User: The target is a tRNA nuclease CdiA C-terminal domain-containing protein from the Terrabacteria group, possibly just one domain of it.

Target sequence: MKSKGVIIIEPGVDVWPHEERTAEALAASGMTVRFLRRQEGDHIRTPDVVVDGERWEMKSPQSPDMDKVRKTLRSALGQSRNIIFDSRRIKGVPDFKIERELRKQAEAIRQIRRLVFVNKKREVVDIK

Starting minibinder, 63 residues: PQVFTYDEFDEALSPEGIAETLAEMKAAGYPVEEYDPDDEDSPMGRAFFKARRELILRKQAAA

Predicted complex (target, then binder):
Amino acid sequence: MKSKGVIIIEPGVDVWPHEERTAEALAASGMTVRFLRRQEGDHIRTPDVVVDGERWEMKSPQSPDMDKVRKTLRSALGQSRNIIFDSRRIKGVPDFKIERELRKQAEAIRQIRRLVFVNKKREVVDIK
Amino acid sequence: PQVFTYDEFDEALSPEGIAETLAEMKAAGYPVEEYDPDDEDSPMGRAFFKARRELILRKQAAA
């Protein structure tokens, strides 16, 4: 019944630990996560991420300020309408508050096509 | 491309897997005493995650 995913790192891609942690949770849920070298004009600090054949933007902010959730989502939209938000590094704020804020912002920001929340229990929650 | 299954990462996160990764780093000359698991994106944290991936890849090649 459970289907586990994989993590694929293309040659020359530098994956940061916090990105690898998010990918581990996605793979645990059965997704295939591919890290690709970001193309032209960019530094290679933040690789492109493809999940299930589509480009996604991974965000793993550290700020406990819920006002920063909207800023994080708007920044992610510069890269993709498909967004993964991981709360693992947000200390002092329980997941239910973070999820509530994500649902509020997903309704307010129509440009977001897909929003996936990876919570502190490493569960994958579809927000939008 | 490097391909890692979830099970390989899960095994590497065990206490035994972590100890093995730190031993590899020490053998390579890293100051493993400076490793802080709460500061994963630090230079030492980045080195740990790279060593973990290298160890998994080596086990794959040996299988």
């Amino acid at each position: 019944m459970k289907s586990k995913g994989v993590i694929i790192i293309e040659p020359g891609v530098d994956v940061w630990p916090h990105e690898e942690r998010t990918a581990e949770a996605l793979a645990a849920s059965g997704m295939t996560v591919r890290f690709l070298r970001r193309q032209e004009g960019d530094h290679i600090r933040t690789p492109d991420v493809v999940v299930d054949g589509e480009r996604w933007e991974m965000k793993s902010p550290q700020s406990p300020d819920m006002d920063k959730v909207r800023k994080t989502l708007r920044s992610a939209l510069g890269q993709s309408r498909n967004i993964i938000f991981d709360s693992r590094r947000i200390k002092g704020v329980p997941d239910f508050k973070i999820e509530r804020e994500l649902r509020k912002q997903a309704e307010a920001i129509r440009q977001i096509r897909r929003l996936v929340f990876v919570n502190k229990k490493r569960e994958v929650v579809d927000i939008k | 491309p490097q391909v890692f299954t979830y099970d390989e990462f899960d095994e590497a996160l065990s206490p035994e897997g972590i100890a093995e990764t730190l031993a590899e780093m020490k053998a390579a000359g890293y100051p493993v005493e400076e490793y802080d698991p709460d500061d994963e994106d630090s230079p030492m944290g980045r080195a740990f995650f790279k060593a973990r991936r290298e160890l998994i890849l080596r086990k794959q090649a040996a299988a």

Where does the binder sit?

Model: It covers a target strand around Ile7 and Ile9, a loop containing Asp14 and Trp16, and a helical stretch from Pro17 to Ala28, with the target's Arg88 and Arg89 alongside. The structures and binding outcomes here are all predictions, with no experimental measurements behind them.

User: Taking the starting design as the baseline, what does D41P do?

Model: D41P is predicted to diminish binding. In a binder loop, Asp41 rests against the target's Trp16 and His18, hydrogen bonds to the backbone and side chain of His18, and forms a salt bridge with Arg89. Proline has no carboxylate and only grazes His18 and Arg89. The binder's Glu40 also loses its salt bridges, and a new one from binder Asp38 to target Arg21 apparently cannot compensate.

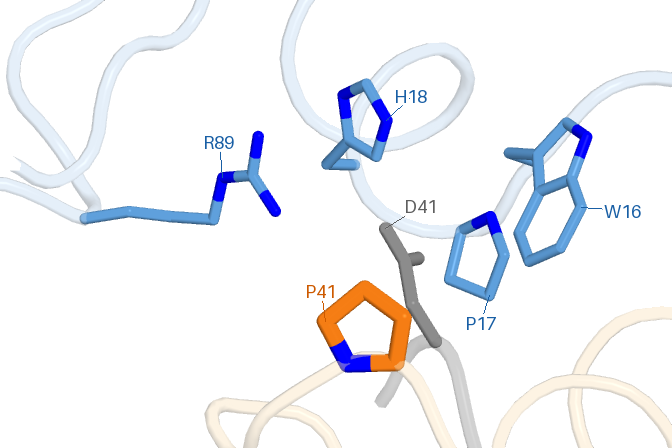
D41P, with the old side chain in gray, the new one in orange, and target Trp16, Pro17, His18 and Arg89 in blue. Here and below, any dashes link polar atoms that lie close in one sampled model; the text goes by what most predictions agree on, which may be fewer bonds.

User: What about D10H with F49H?

Model: Predicted affinity increases, and this variant becomes the baseline. In the binder's third helix, Phe49 lies against target Pro17, Glu20 and Arg21. His49 keeps the Pro17 contact and hydrogen bonds to Glu20, a plausible fit for a charged surface. Position 10, in the first helix, has no stable target contact before or after. Neither mutation can take the credit from this variant alone.

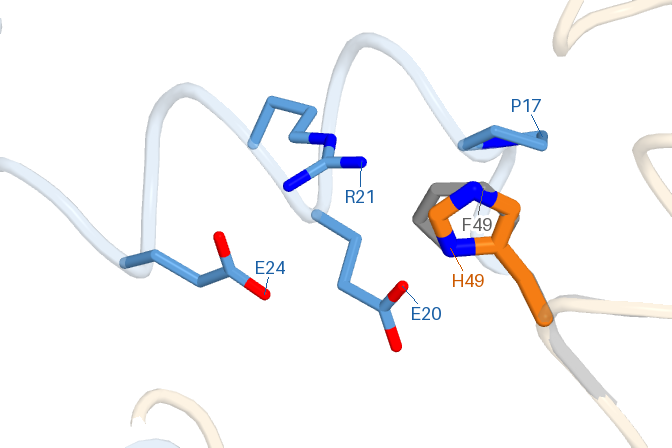
F49H beside target Pro17, Glu20, Arg21 and Glu24.

User: How does P1I fare?

Model: It is expected to hurt, so Pro1 stays. At the binder's N-terminus, proline touches target Glu10, while isoleucine reaches both Glu10 and Pro11. The added contact does not explain the decline.

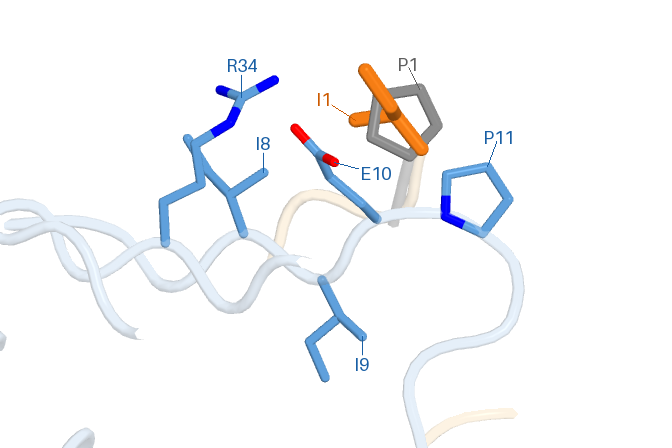
P1I with target Ile8, Ile9, Glu10, Pro11 and Arg34.

User: And H49F, which restores the phenylalanine?

Model: Predicted affinity is about the same, and the baseline keeps His49. Phenylalanine trades the hydrogen bond to target Glu20 for packing against Glu20 and Arg21, still touching Pro17. This suggests that D10H contributes to the earlier gain, though no contact shows how.

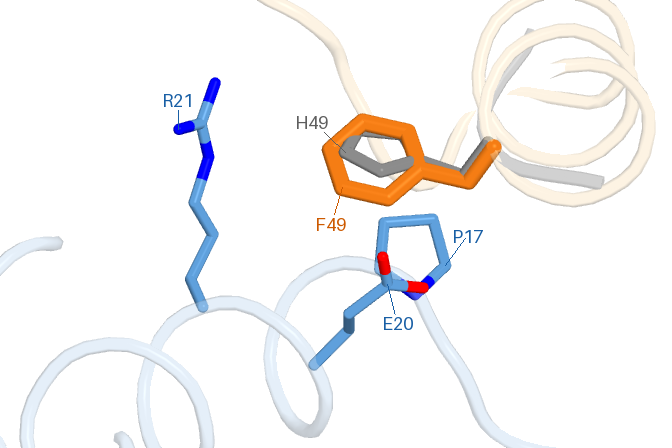
H49F next to target Pro17, Glu20 and Arg21.

User: What happens with E16K?

Model: Predicted binding hardly changes, and the mutation is not kept. Neither side chain at this position in the binder's second helix steadily touches the target. A salt bridge appears between binder Lys50 and target Asp14, without evident benefit.

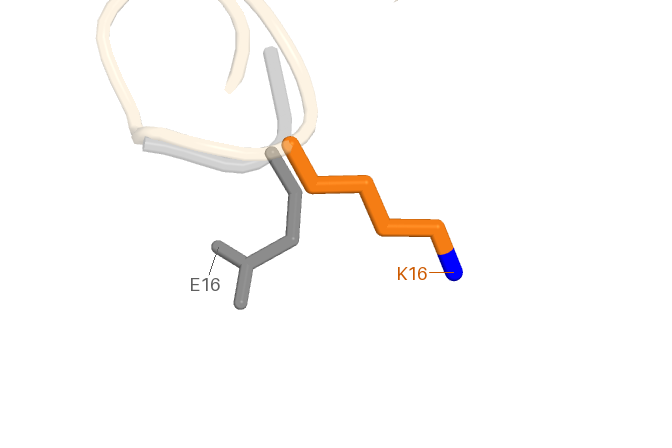
E16K, with no target residue near enough to draw.

User: What about F9H together with L13I?

Model: This variant is a far poorer predicted binder and is dropped. Both mutations lie in the binder's first helix. His9 retains the contacts of Phe9 with target Ile7, Glu20 and Glu24, and adds hydrogen bonds to both glutamates. Leu13 leans on target Arg21, whereas Ile13 only brushes Arg21 and Glu24. A polar ring beside the hydrophobic Ile7 may be costly, as may looser packing by a beta-branched residue, but the effects cannot be separated.

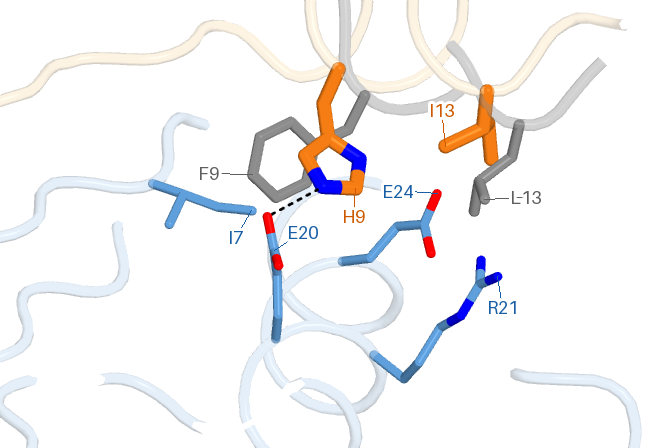
F9H and L13I with target Ile7, Glu20, Arg21 and Glu24.

User: How does D41L compare?

Model: Predicted affinity decreases sharply, so Asp41 stays. Leucine touches target Trp16 and Pro17 but gives up the hydrogen bonds to His18 and the salt bridge to Arg89. As with proline, the likely problem is the missing carboxylate, which nonpolar contact does not seem to replace.

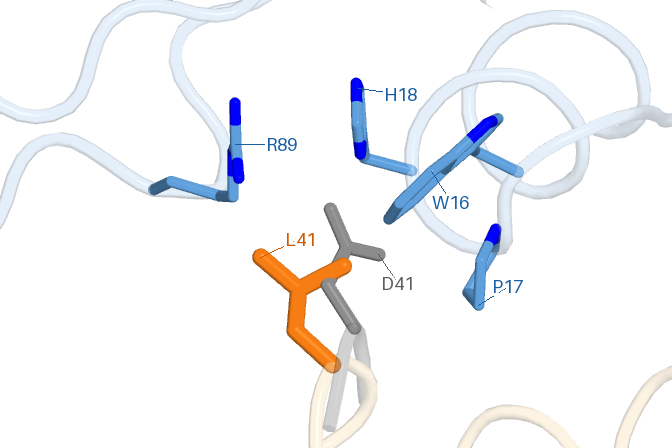
D41L among target Trp16, Pro17, His18 and Arg89.

User: What does D7T do?

Model: It is expected to make little difference, and the baseline stands. Asp7, in the binder's first helix, only skims target Lys4, and threonine has no lasting contact, so there seems little to lose.

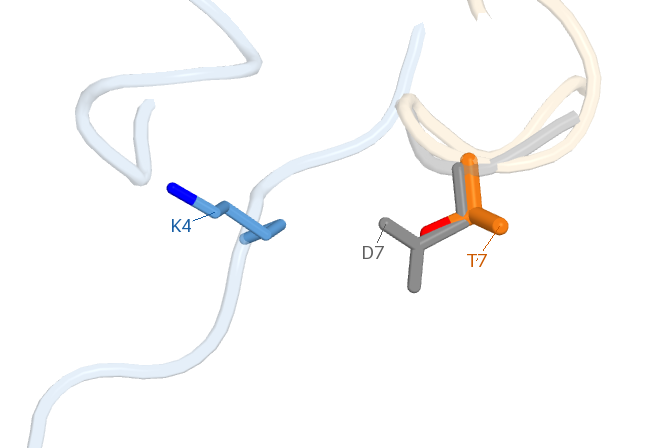
D7T near target Lys4.

User: And G45N?

Model: G45N is predicted to diminish binding and is set aside. In the binder's third helix, glycine and asparagine both make only marginal contact with target Pro17. Elsewhere, binder Glu40 gains packing against target His18, and binder His49 against target Glu20. These contacts leave the loss unexplained.

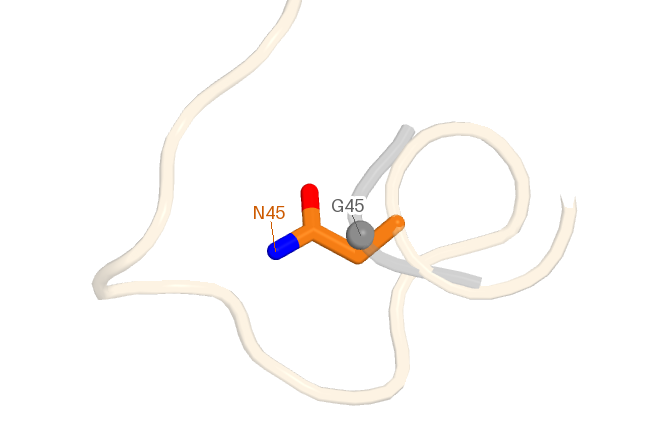
G45N, with no target residue within drawing range.

User: What is the effect of F9Y?

Model: Predicted affinity stays roughly level, so Phe9 remains. Tyrosine keeps the packing against target Ile7, Glu20 and Glu24 and adds a hydrogen bond to Glu20. Meanwhile the binder's His49 loses its bond to that glutamate, so one bond may simply replace another.

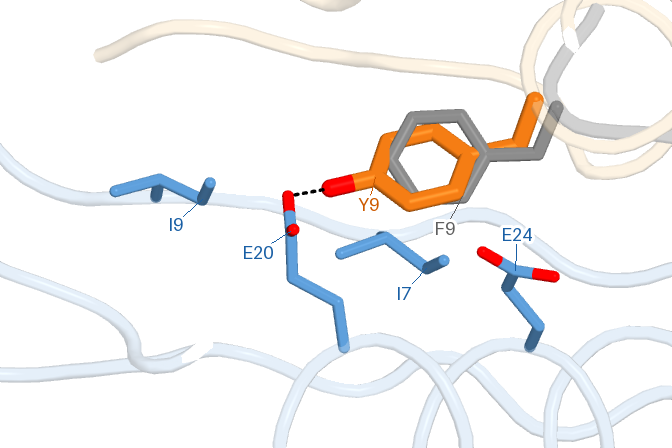
F9Y with target Ile7, Ile9, Glu20 and Glu24.

User: How about E40A?

Model: It gives a comparable predicted binder and is not adopted. The binder's loop residue Glu40 touches target Pro17 and forms salt bridges with Arg21 and Arg88, while alanine scarcely reaches Pro17 and Arg21. New contacts may compensate: the backbone of binder Pro37 hydrogen bonds to target Arg21, and binder His49 settles against target Glu20. The bridges may also be worth little, as is common near solvent.

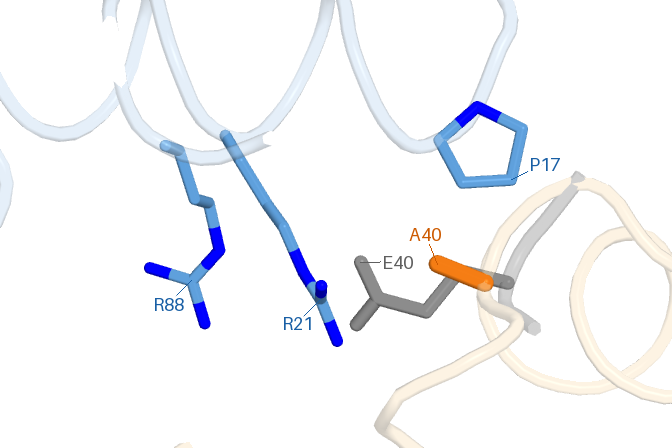
E40A beside target Pro17, Arg21 and Arg88.

User: What does R52Q change?

Model: Predicted binding is essentially unchanged, and Arg52 stays. This arginine in the binder's third helix pairs with target Glu20 but also sits near the positive target Arg21. Glutamine makes no steady contact, so losing an attraction and a repulsion together may even out.

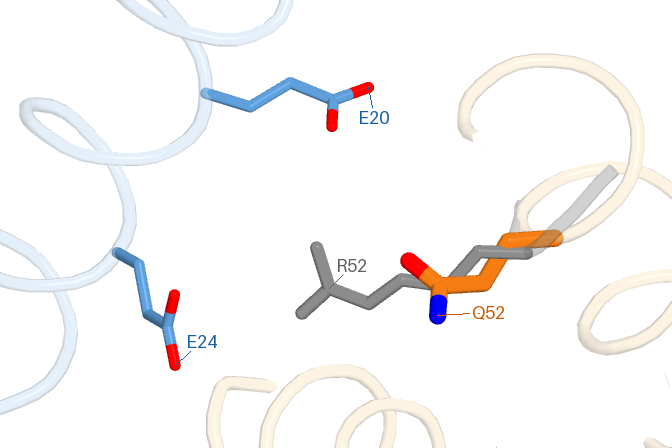
R52Q with target Glu20 and Glu24.

User: And E40D combined with R53F?

Model: The pair is expected to hurt greatly and is not kept. Binder Asp40 holds on to target Pro17 and Arg88 but loses the bridge to Arg21. In the binder's third helix, Phe53 lies against target Ile9 and Glu20 as Arg53 does, but cannot form its salt bridge with Glu20. New contacts from binder His49 to target Val15 and Glu20 do not rescue the variant. Since position 40 tolerates alanine, R53F is the likelier cause, though it is not isolated.

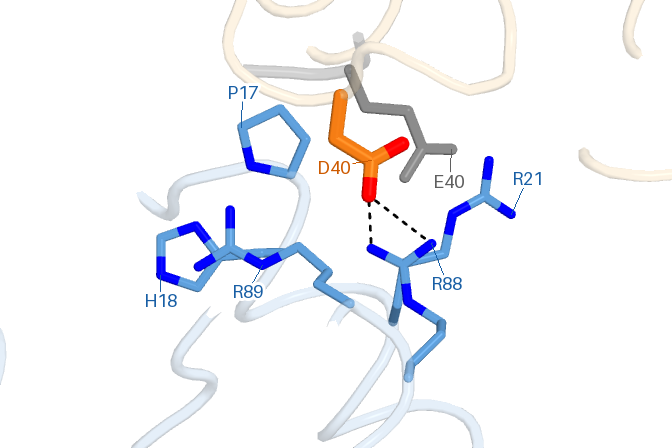
E40D with target Pro17, His18, Arg21, Arg88 and Arg89.

User: What about F9M with E40Q?

Model: Predicted affinity is similar, so the baseline holds. Binder Met9 contacts target Ile7, Glu20 and Glu24, just as phenylalanine does. Binder Gln40 rests against target Arg21, giving up the Pro17 contact and the salt bridges to Arg21 and Arg88. The mutations could each be neutral, or could cancel.

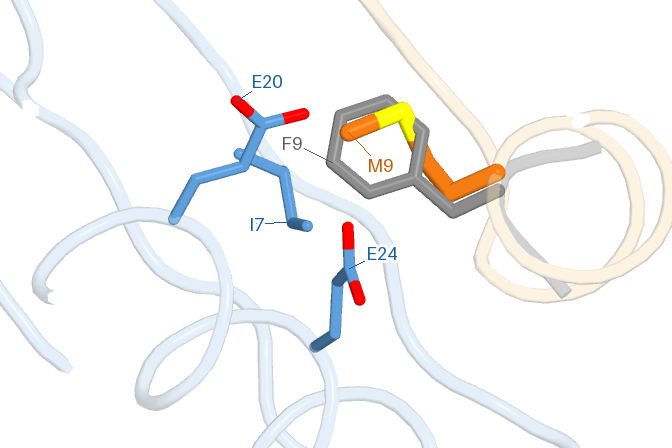
F9M beside target Ile7, Glu20 and Glu24.

User: How does P1L fare?

Model: It makes a poorer predicted binder and is discarded. Leucine keeps the contact with target Glu10 and adds Ile8. As with isoleucine, extra contact accompanies a worse result. Proline's rigid ring may suit the start of the binder's strand, but that is only an inference.

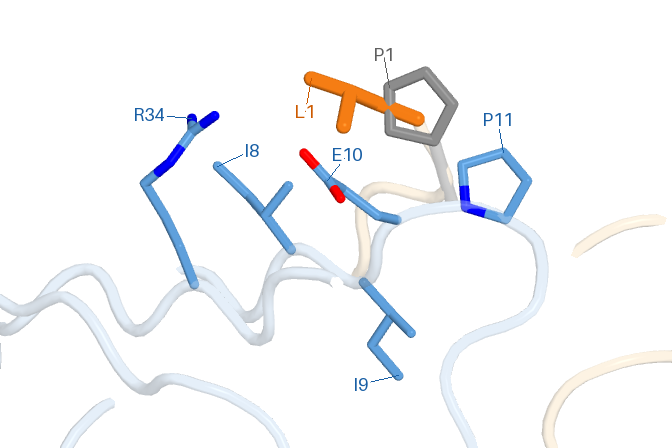
P1L near target Ile8, Ile9, Glu10, Pro11 and Arg34.

User: What happens with D41P plus K50N?

Model: Predicted affinity decreases steeply, and neither is carried forward. Binder Pro41 touches only target Trp16, losing the polar bonds to His18 and Arg89. In the binder's third helix, Lys50 and Asn50 both merely graze target Asp14, while binder His49 gains packing against target Glu20 and Arg21. Losing Asp41 probably does much of the damage, although a contribution from K50N cannot be excluded.

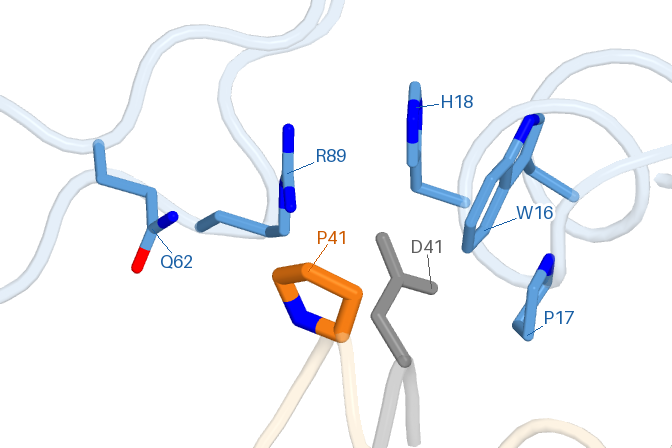
D41P with target Trp16, Pro17, His18, Gln62 and Arg89.

User: And F9M on its own?

Model: F9M is predicted to boost binding and joins D10H and F49H in the baseline. Methionine meets the same target residues as phenylalanine, Ile7, Glu20 and Glu24, and binder His49 loses its hydrogen bond to Glu20, so the contacts alone do not explain the gain. A flexible nonpolar chain may fit between the target's strand and helix better than a ring. The result also suggests that E40Q offsets this benefit when the two are paired.

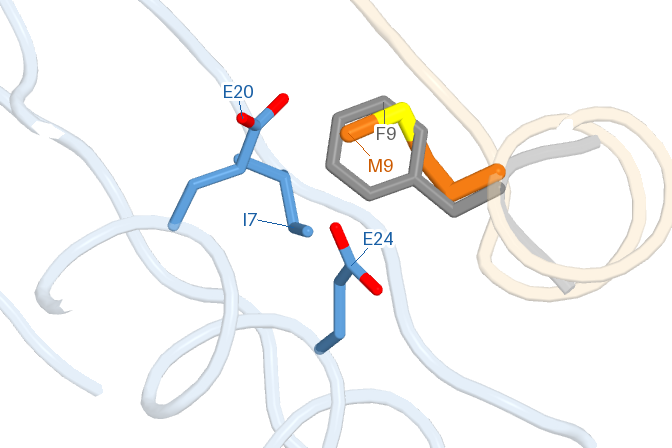
F9M with target Ile7, Glu20 and Glu24.

User: What do A19R and H49F do together?

Model: They are expected to hurt, so the baseline stands. Position 19, in the binder's second helix, has no stable target contact either way. Binder His49 now touches only target Pro17, and Phe49 adds Glu20 and Arg21, but binder Tyr6 loses its packing against target Glu24. Either mutation could be responsible.

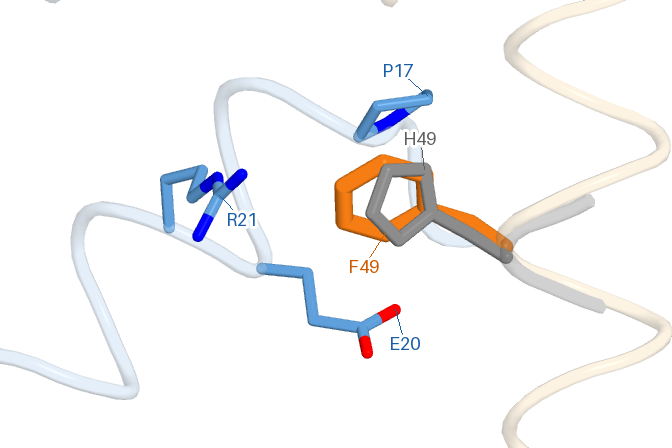
H49F beside target Pro17, Glu20 and Arg21.

User: How about S42G with H49F?

Model: Predicted affinity decreases, and the variant is dropped. Neither serine nor glycine at binder loop position 42 steadily contacts the target. Phe49 again adds packing against target Glu20 and Arg21, and binder Tyr6 again loses target Glu24. The repeated pattern suggests that Phe49 is less suitable alongside Met9, though both variants carry a second mutation.

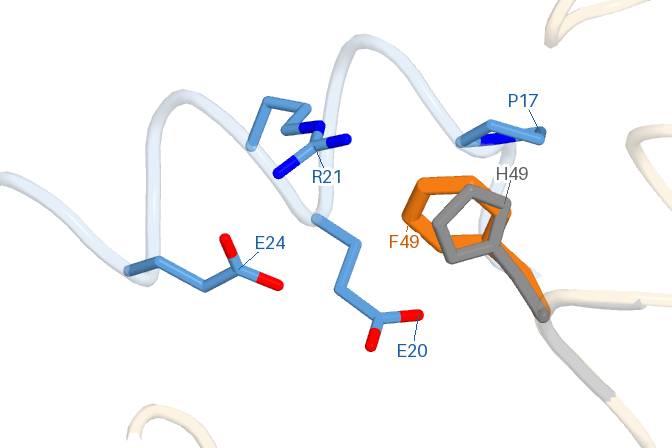
H49F with target Pro17, Glu20, Arg21 and Glu24.

User: Which design is best overall?

Model: The one carrying F9M, D10H and F49H. It is a far better predicted binder than the starting design, and its interface is modelled with confidence.

Final sequence: PQVFTYDEMHEALSPEGIAETLAEMKAAGYPVEEYDPDDEDSPMGRAFHKARRELILRKQAAA

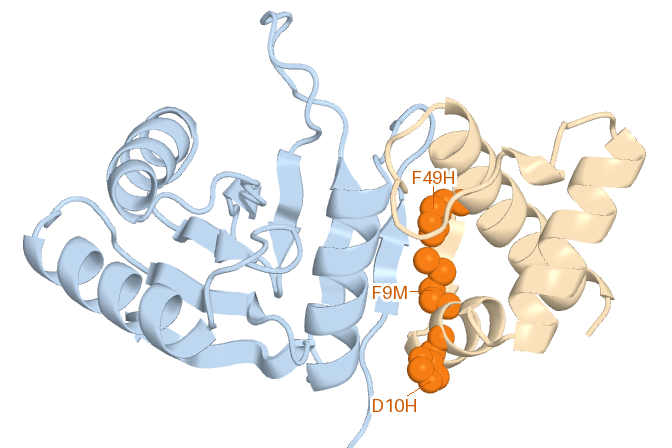
The final complex, with the target in pale blue, the binder in pale orange, and the side chains changed by F9M, D10H and F49H as orange spheres.

User: What does this target want from a binder?

Model: In the models, binder Gln2, Phe4 and Tyr6 form backbone hydrogen bonds with target Ile9, Ile7 and Gly5, and binder Arg46 pairs with target Asp14, although no variant tests those positions.

The predictions most clearly favor aspartate at binder position 41, bonding to target His18 and Arg89. At binder position 9 they favor flexible, nonpolar methionine over aromatic rings, against target Ile7, Glu20 and Glu24. They also favor proline at position 1 and, less certainly, a positive arginine at 53 facing target Glu20. Histidines at 10 and 49 are favored as a pair, with their separate shares unresolved. Binder positions 7, 16, 40 and 52 each tolerate the single mutation tried.

The changes to avoid are proline or leucine at 41, branched hydrophobic residues at 1, asparagine at 45, the pairs F9H with L13I and E40D with R53F, and probably Phe49 or Gln40 alongside Met9. On this surface, extra contacts or hydrogen bonds do not by themselves raise predicted affinity.